Student: Let's begin with the surface. The target is Endoribonuclease YbeY, and the binder is a minibinder of 63 residues. Which part of the target does it cover?
Target sequence: MTRGPIFLNVGISYGLPRTKLPAAVSFRKWVAATLQGRIRKADLAIRIVDEKEGRALNYHYRNKDYATNVLSFPAQLPEPLPKALKIPLLGDIVMCAPVIAREAAEQGKSLSAHYAHLTVHGTLHLLGWNHEDHQEADAMEQLEREILANLGISDPYLEEY
Starting binder sequence: SVEEMIFYRGLAYLFREAGGNAELAYEYYMAGDYKKAKESKNEVKEILPMIEKHIKHFEAQMQ

Here is the predicted structure of the unmutated complex.
């Protein structure tokens, strides 16, 4: 067991065949690593999509006509939230499998390592992190490196040899 | 749509939270812990209005 229990409810939905996709337990592990030391309870969903669905979502959500690797959709519940809600709802992460596979090949990264990085990245966005300016980007990238190091995964921002 | 996805995710979440507290209330009652049964029931009471509010907010958004 890791330090302090994390009560994590992660739903994984596969919108394409699972043969080359990470198992649900892997996504749950990567999310849990991101939450460690930040929150102890969370509810969220991850959906893995093909390029067609990824393009449609990015167009409707960000008005950009291409599929991107990961999109984060924070939860929208009416305020104020009652105290009886014990497990915070973070929201949804959508990951586009063909884009992620192409990026991993282009960058010389294992597919598993790339999924881990993007899952950490998407989870941090649900927690309110962003990279809209240079300082925010540096801080978020450093945090991603630290989380991935604890998972035994190489720095995703190093240039490959 | 994205708005519908977010709404239904929130709705399912709220029902799961309410249902968990209702189950605890029943388990505490059957175990004879009537104080904790009542506390769990009161948490259900706290969540139910949120479900209605969530639905109303979504319906207002959909024009």
């Amino acid at each position: 067991m890791t330090r302090g229990p994390i009560f994590l409810n992660v739903g994984i939905s596969y919108g394409l065949p699972r043969t080359k996709l990470p198992a649900a337990v892997s996504f749950r592990k990567w999310v849990a690593a991101t939450l460690q030391g930040r929150i102890r309870k969370a509810d969220l969903a991850i959906r893995i999509v093909d390029e067609k669905e990824g393009r449609a979502l990015n167009y409707h959500y960000r008005n950009k006509d291409y599929a991107t690797n990961v999109l984060s959709f924070p939860a929208q519940l009416p305020e104020p939230l009652p105290k009886a809600l014990k497990i915070p709802l973070l929201g949804d992460i959508v990951m586009c499998a063909p884009v992620i596979a192409r990026e991993a090949a282009e960058q010389g990264k294992s597919l598993s390592a790339h999924y881990a990085h993007l899952t950490v990245h998407g989870t941090l966005h649900l927690l309110g992190w962003n990279h809209e300016d240079h300082q925010e980007a540096d801080a978020m990238e450093q945090l991603e490196r630290e989380i991935l190091a604890n998972l035994g995964i190489s720095d995703p921002y190093l240039e490959e040899y | 749509s994205v708005e519908e996805m977010i709404f239904y995710r929130g709705l399912a979440y709220l029902f799961r939270e309410a249902g968990g507290n209702a189950e605890l209330a029943y388990e505490y009652y059957m175990a004879g812990d009537y104080k904790k049964a009542k506390e769990s029931k009161n948490e259900v009471k706290e969540i139910l209005p949120m479900i209605e509010k969530h639905i109303k907010h979504f319906e207002a958004q959909m024009q």

Tutor: Mostly one long loop, target residues Gln76 to Leu89, which is rich in proline and leucine and carries two positive side chains, Lys83 and Lys86. Beside it lie strand residues Asp43, Leu44, Ala45 and Asp92, two of them acidic, and then Phe73, with His60 and Tyr61 on a nearby helix. The binder lays two helices across this. In helix 1, Arg9 forms salt bridges with Asp43 and Asp92, while Tyr13 sits against Leu77, Leu85, Ile87 and Leu89. In helix 2, Glu46, Ile47 and Met50 cover the stretch from Pro78 to Leu85. Bear in mind that the structures and the shifts in binding both come from a structure prediction model judging each variant's interface; nothing here is measured.

Student: The first step makes two substitutions, Asn21 to Leu near the end of helix 1 and Met50 to Tyr in helix 2. How do they fare?

Tutor: Predicted binding is stronger, so both are carried into the working design. Met50 already lies against the target's Pro78, Leu81 and Pro82. Tyr50 keeps those contacts and adds a hydrogen bond to the backbone of Pro78, probably because it brings a polar hydroxyl along with its ring. Residue 21 only grazes Ala84 before and after. The two changes came together, so the gain can't be assigned to either.

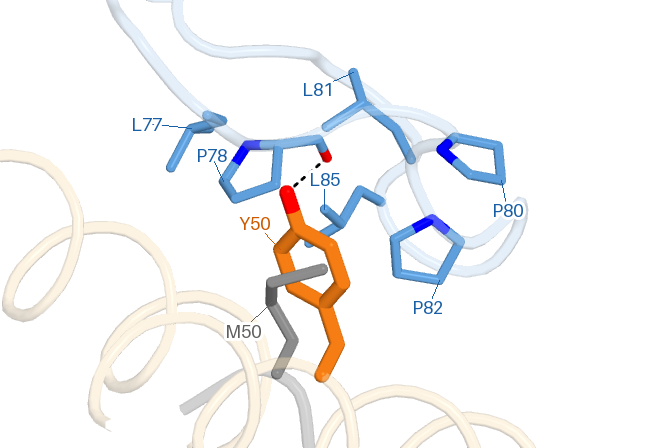
Met50 to Tyr, with the old side chain gray, the new one orange, and the target's Leu77, Pro78, Pro80, Leu81, Pro82 and Leu85 blue. Throughout, dashed lines are the polar contacts of just the one model drawn; a bond that most other predictions lack is treated as absent in the text.

Student: Next, Tyr13 to Asn in helix 1 together with Ile47 to Leu in helix 2?

Tutor: Computed binding goes down, and the working design stays as it was. Tyr13 touches Asp43, Leu77, Leu85, Pro88 and Leu89 on the target; Asn13 keeps the hydrogen bonds to the backbone of Ile87 and Leu89 but rests only on Leu89. Leu47 still meets Ala84 and Leu85 and also reaches Pro82. The lost aromatic surface at 13 is a likely reason, though the pairing leaves that unproven.

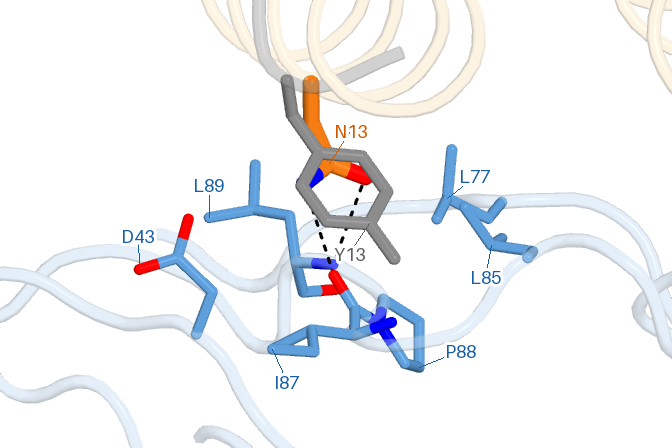
Tyr13 to Asn beside the target's Asp43, Leu77, Leu85, Ile87, Pro88 and Leu89.

Student: What if Tyr50, in helix 2, becomes His?

Tutor: This one scores below the working design and is dropped. His50 makes the same listed contacts as Tyr50: Pro78, Leu81 and Pro82, plus the hydrogen bond to the backbone of Pro78. The contacts at this position therefore don't explain the drop.

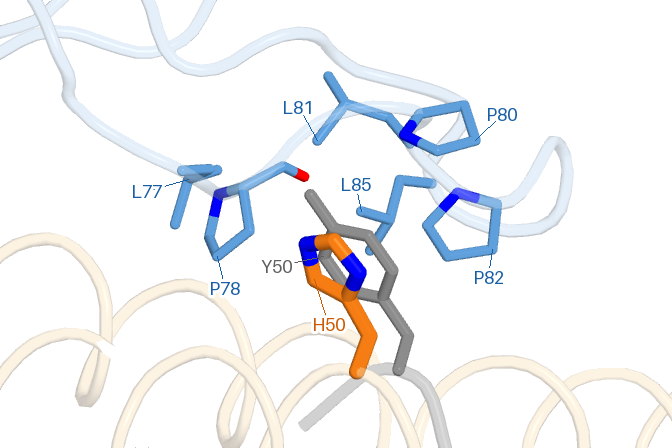
Tyr50 to His, with the target's Leu77, Pro78, Pro80, Leu81, Pro82 and Leu85.

Student: Now two arginines: Ile6 to Arg in helix 1 and Glu46 to Arg in helix 2.

Tutor: The pair is predicted to be strongly deleterious, and neither change is kept. In the working design Ile6 lies on the target's Gln76, while Glu46 touches Pro82 and Ala84 and hydrogen-bonds to the backbone of Lys83. The model can't place the variant reliably, so it has no new contacts worth reading. A positive charge at 46, close to target lysines, may be part of the trouble, but the two effects can't be separated.

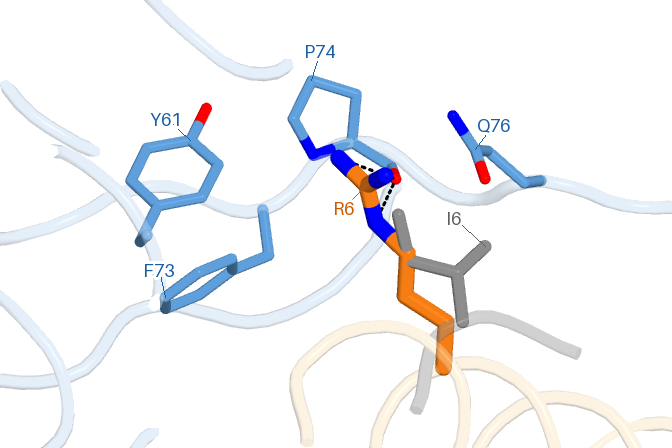
Ile6 to Arg, with the target's Tyr61, Phe73, Pro74 and Gln76.

Student: And Ile47 to Ala with Lys53 to Arg, both in helix 2?

Tutor: Predicted binding is much weaker, so the working design is unchanged. Ile47 covers Ala84 and Leu85; Ala47 has only a faint touch on Pro82. Lys53 has slight contact with Pro78, Glu79 and Pro80, and Arg53 has none that lasts. The small Ala side chain probably leaves greasy target surface uncovered, but this was a double change.

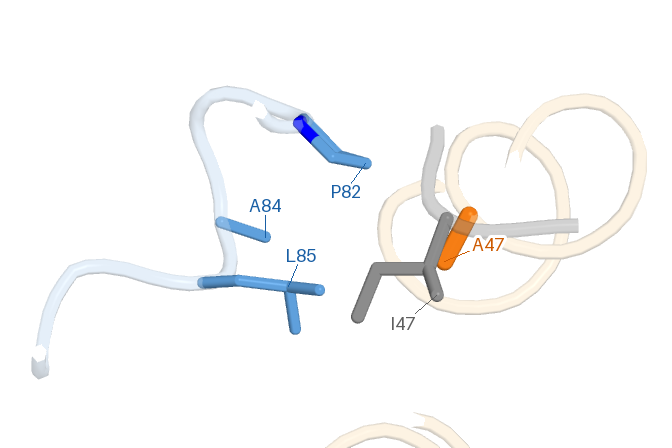
Ile47 to Ala, with the target's Pro82, Ala84 and Leu85.

Student: How about Leu14 to Phe in helix 1, with Glu46 to Lys in helix 2?

Tutor: Computed binding goes down by a large margin, and the pair is set aside. Leu14 rests on the target's Leu85, and Glu46 makes the contacts I described earlier. Again the variant has no dependable placement, so its contacts can't tell us why. Phe is bulkier than Leu and Lys reverses the charge at 46; either could matter.

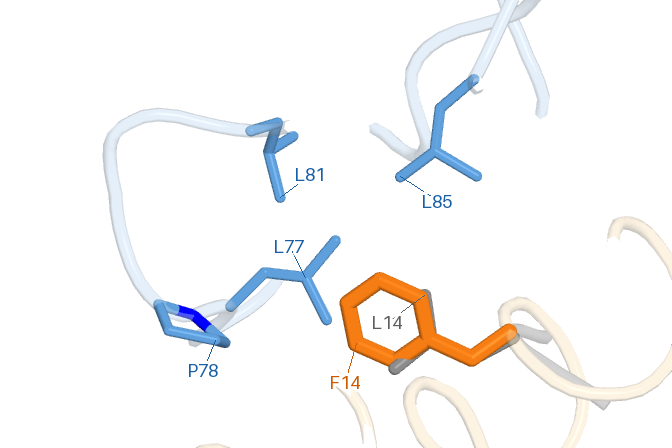
Leu14 to Phe, with the target's Leu77, Pro78, Leu81 and Leu85.

Student: Suppose Tyr13 becomes Gly, with nothing else altered?

Tutor: It scores far below the working design and is rejected. Tyr13's contacts with Leu77, Leu85 and Pro88 vanish, as do its hydrogen bonds to the backbone of Ile87 and Leu89. Gly13 just brushes Asp43 and Leu89. Since this is a single substitution, the loss belongs to position 13, and the missing side chain is the likely cause.

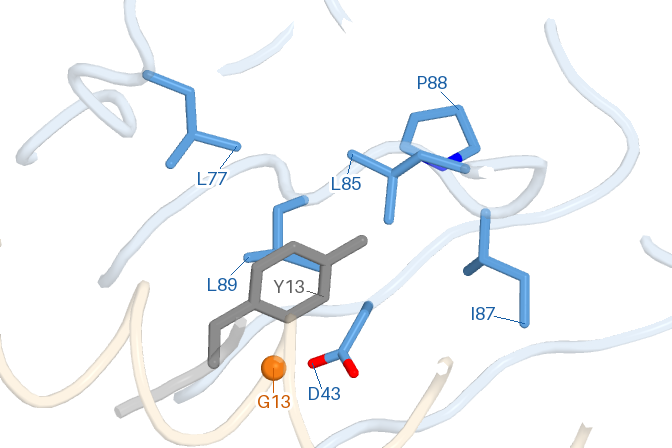
Tyr13 to Gly beside the target's Asp43, Leu77, Leu85, Ile87, Pro88 and Leu89.

Student: Then two changes towards the end of helix 2: His54 to Leu and His57 to Arg.

Tutor: These are predicted to be neutral, so the working design stands. Leu54 keeps His54's contact with Leu77 and adds Pro78, while residue 57 rests on Pro78 either way. With so little altered at these positions, a flat result is unsurprising.

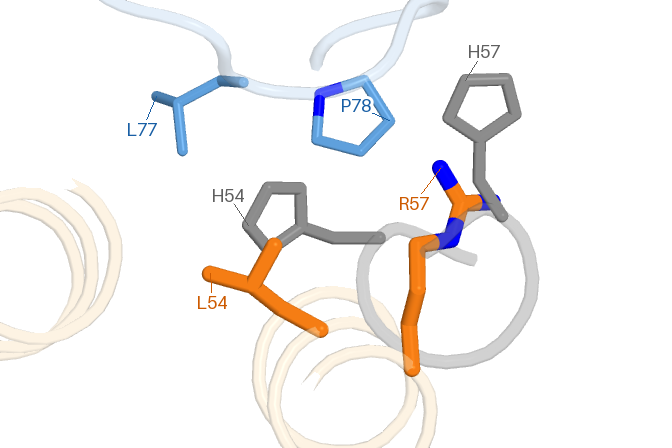
His54 to Leu and His57 to Arg, with the target's Leu77 and Pro78.

Student: What about Arg9 to Glu in helix 1, along with His57 to Tyr in helix 2?

Tutor: There is no real change in predicted binding, and the pair isn't adopted. Arg9 has a salt bridge with the target's Asp92 and also touches Leu89. Glu9 stays near Leu89, Gly91 and Asp92, but now sets negative beside negative. I would expect that to cost something, and the contacts don't show why it doesn't. Tyr57 keeps the contact with Pro78.

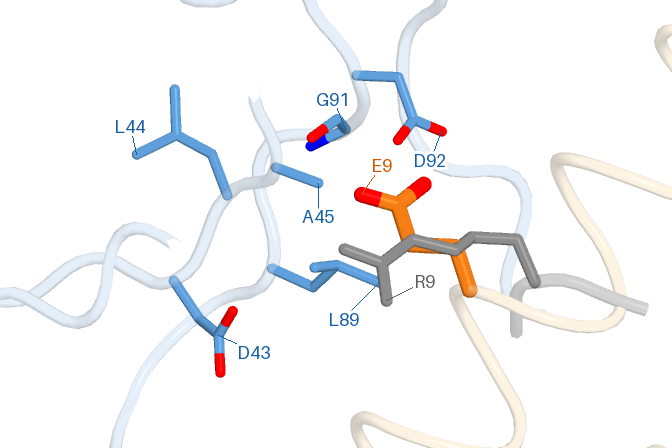
Arg9 to Glu, with the target's Asp43, Leu44, Ala45, Leu89, Gly91 and Asp92.

Student: Next come Val2 to Thr at the start of helix 1 and His57 to Asn in helix 2.

Tutor: Predicted to be neutral as well, so nothing is carried forward. Val2 sits on the target's Tyr61 and Phe73, whereas Thr2 makes only light contact with them. Asn57 loses its hold on Pro78. Both contacts seem to contribute little to the prediction.

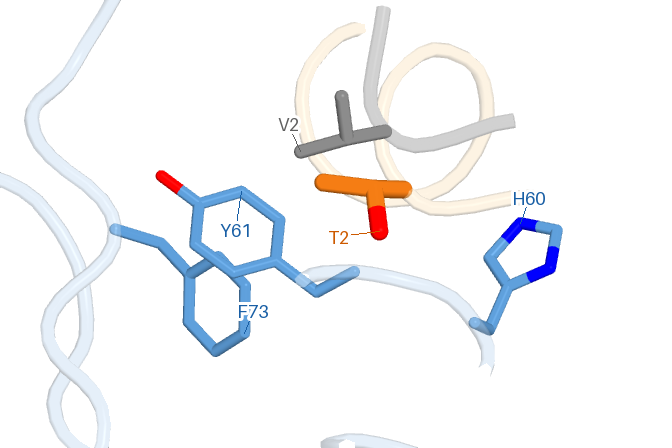
Val2 to Thr, with the target's His60, Tyr61 and Phe73.

Student: Tyr50 to His returns, this time with Asn42 to Asp, also in helix 2. Does the company help?

Tutor: No, predicted binding is weaker and the working design holds. Residue 42 has no lasting contact with the target as Asn or as Asp. His50 again matches Tyr50 contact for contact, so the listed interactions still don't account for the drop.

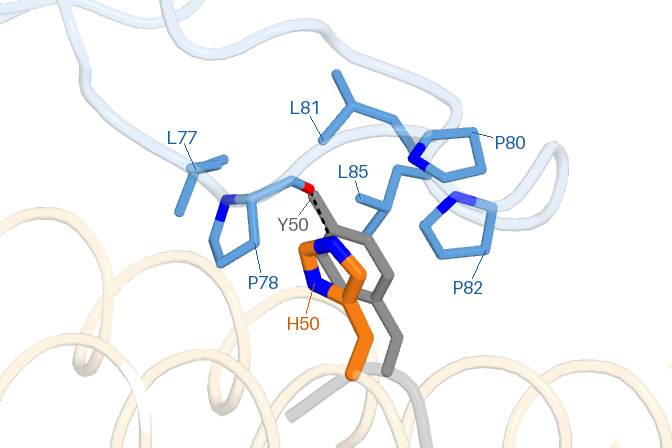
Tyr50 to His in the variant that also carries Asn42 to Asp, with the target's Leu77, Pro78, Pro80, Leu81, Pro82 and Leu85.

Student: And a larger ring at that position, Tyr50 to Trp?

Tutor: It scores below the working design, so Tyr50 remains. Oddly, Trp50 has more contacts: it keeps Pro78, Leu81 and Pro82, and adds Pro80 along with a hydrogen bond to that residue's backbone. More contact doesn't bring a better prediction here. Trp's extra bulk may fit less well, but the contacts don't show it.

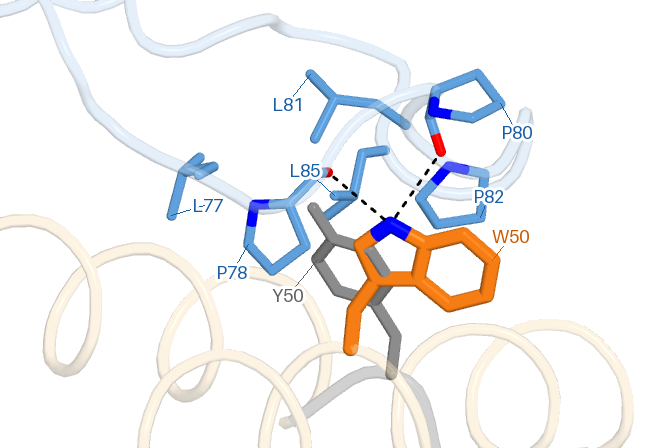
Tyr50 to Trp, with the target's Leu77, Pro78, Pro80, Leu81, Pro82 and Leu85.

Student: Here is a pair away from the target: Gly20 to Asn in helix 1 and Pro49 to Ala in helix 2.

Tutor: Computed binding goes up, and both join the working design. Neither position has a steady contact with the target before or after, so direct contact can't explain the gain. Gly and Pro both tend to disfavor helices, so replacing them may steady the binder's own fold. That is an inference, and the credit is shared.

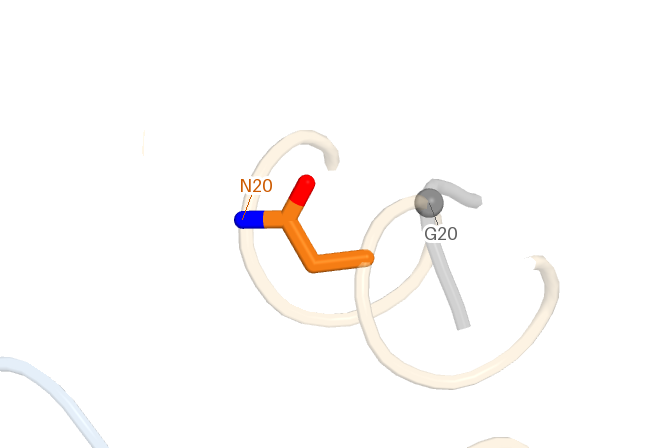
Gly20 to Asn, at a position with no target residue close enough to be drawn.

Student: Now Val2 to Ile in helix 1 with Glu46 to Ser in helix 2?

Tutor: Predicted binding is weaker, and the pair is discarded. Ile2 keeps Val2's contacts with His60, Tyr61 and Phe73. Ser46 has only slight contact with Pro82 and Ala84 and loses the hydrogen bond to the backbone of Lys83. Ser's shorter side chain is a plausible culprit, though this pair can't prove it.

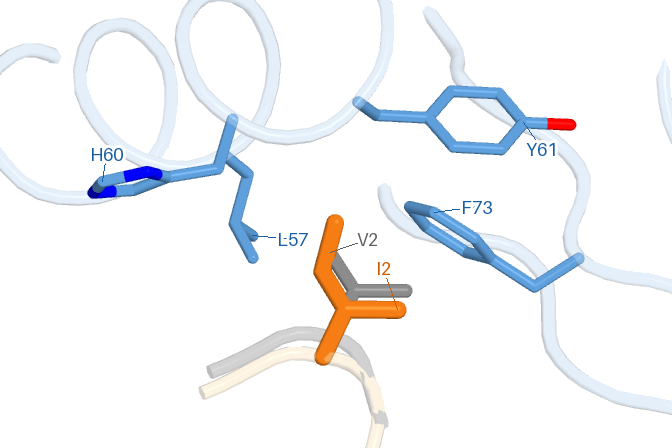
Val2 to Ile, with the target's Leu57, His60, Tyr61 and Phe73.

Student: What do Arg9 to Phe and Glu17 to Asp do, both in helix 1?

Tutor: The pair is predicted to be deleterious, so Arg9 and Glu17 stay. In the current design Arg9 has salt bridges with Asp43 and Asp92 and a hydrogen bond to the backbone of Leu44. Phe9 gives these up for contact with Leu44, Ala45 and Leu89. Asp17 keeps Leu85 and the hydrogen bond to the backbone of Lys86, but loses Ile87. Phe can't replace the polar contacts, which may matter, yet the shorter Asp may share the blame.

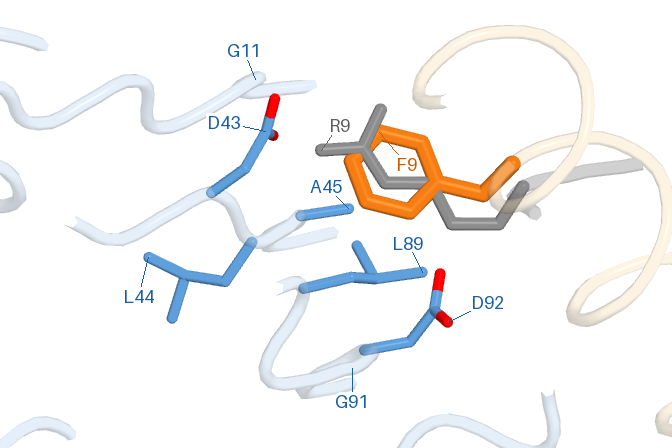
Arg9 to Phe, with the target's Gly11, Asp43, Leu44, Ala45, Leu89, Gly91 and Asp92.

Student: And Glu17 to Arg by itself?

Tutor: Computed binding goes down, and Glu17 is retained. Arg17 still touches the target's Leu85 and Ile87, but the hydrogen bonds to the backbone of Lys86 and Ile87 give way to one with the backbone of Leu85. Placing a positive charge near Lys86 is probably unfavorable.

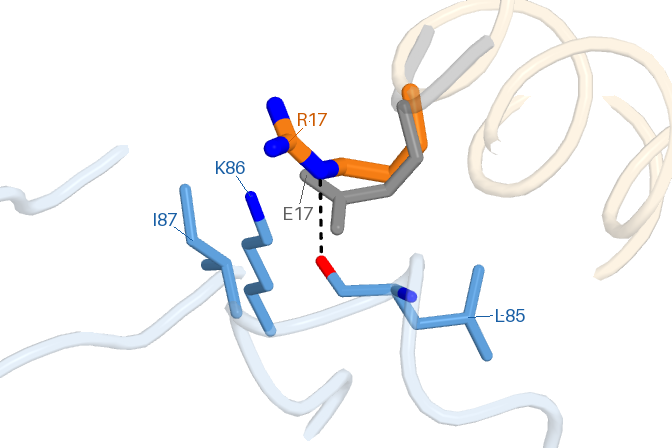
Glu17 to Arg, with the target's Leu85, Lys86 and Ile87.

Student: Back to position 9: Arg9 to Tyr, alone?

Tutor: Predicted binding is stronger, and Tyr9 enters the working design. The salt bridges with Asp43 and Asp92 disappear. In their place, the binder's Tyr9 hydrogen-bonds to the target's Asn9 and Asp43 and to the backbone of Gly11 and Leu44, while lying against Gly11, Asp43, Leu44, Ala45 and Leu89. Tyr probably suits this mixed patch because it offers both a ring and a polar group.

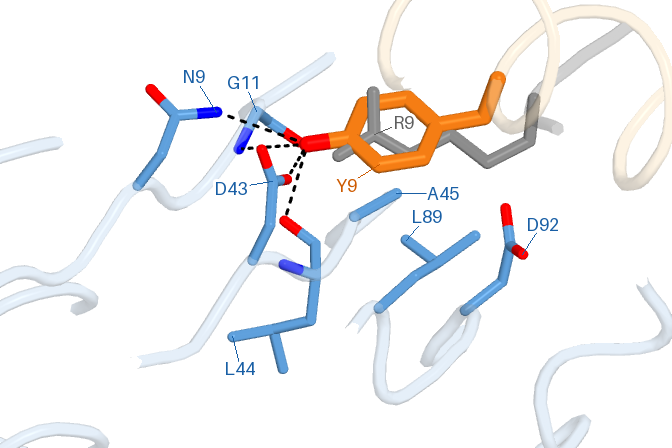
Arg9 to Tyr, with the target's Asn9, Gly11, Asp43, Leu44, Ala45, Leu89 and Asp92.

Student: Then Tyr13 to Leu in helix 1 with Glu46 to Tyr in helix 2?

Tutor: This scores far below the working design and is turned down. Tyr13 spans Asp43, Leu77, Leu85, Ile87 and Leu89 and hydrogen-bonds to the backbone of Ile87; Glu46 has its usual contacts. The variant can't be placed with confidence, so the new contacts are unknown. Leu lacks Tyr's hydroxyl and Tyr46 lacks Glu's charge, but the pair doesn't show which matters more.

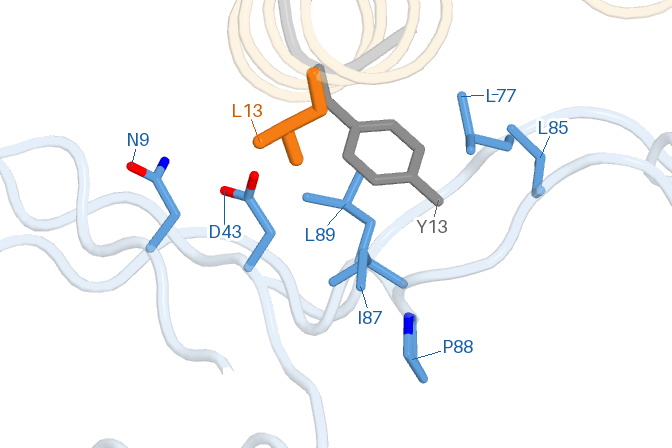
Tyr13 to Leu, with the variant laid onto the earlier design's pose and the target's Asn9, Asp43, Leu77, Leu85, Ile87, Pro88 and Leu89 drawn.

Student: So which design comes out best overall?

Tutor: The one carrying Arg9 to Tyr, Gly20 to Asn, Asn21 to Leu, Pro49 to Ala and Met50 to Tyr. Its predicted binding is far stronger than the starting design's, and its modelled interface is confident, though whether it really binds is unknown.
Final binder sequence: SVEEMIFYYGLAYLFREAGNLAELAYEYYMAGDYKKAKESKNEVKEILAYIEKHIKHFEAQMQ

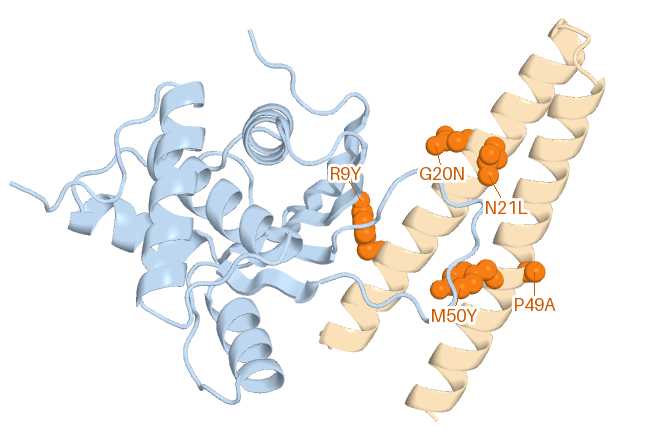
The whole final complex, with the target pale blue, the binder pale orange, and the side chains that differ from the start shown as orange spheres.

Student: What, then, does this target want from a binder?

Tutor: The predictions favor aromatic side chains with a polar group at two places in helix 1. Tyr13 covers the target's Leu77, Leu85, Ile87 and Leu89; Gly alone costs a great deal there, and Asn and Leu both appear in losing pairs. Tyr9 suits the patch around Asp43 and Leu44, where it beats Arg in a direct swap. In helix 2, Tyr50 suits the proline-rich stretch from Pro78 to Pro82 better than His or Trp, each tested alone.

Near Lys83 and Lys86, the predictions favor negative side chains. Glu17 outscores Arg directly. Glu46 looks worth keeping, since Arg, Lys, Ser and Tyr all did worse there, but always alongside another change. The same doubt covers greasy Ile6, Leu14 and Ile47, whose replacements all fell in losing pairs. Positions 2, 54 and 57 look more forgiving, as several changes there left the prediction flat.

What to avoid, then, is stripping away the side chain at 13, putting positive charge beside the lysines, or assuming that more contacts mean a better score, as Trp50 shows. Residues away from the interface deserve attention too: the change at 20 and 49 helped without touching the target.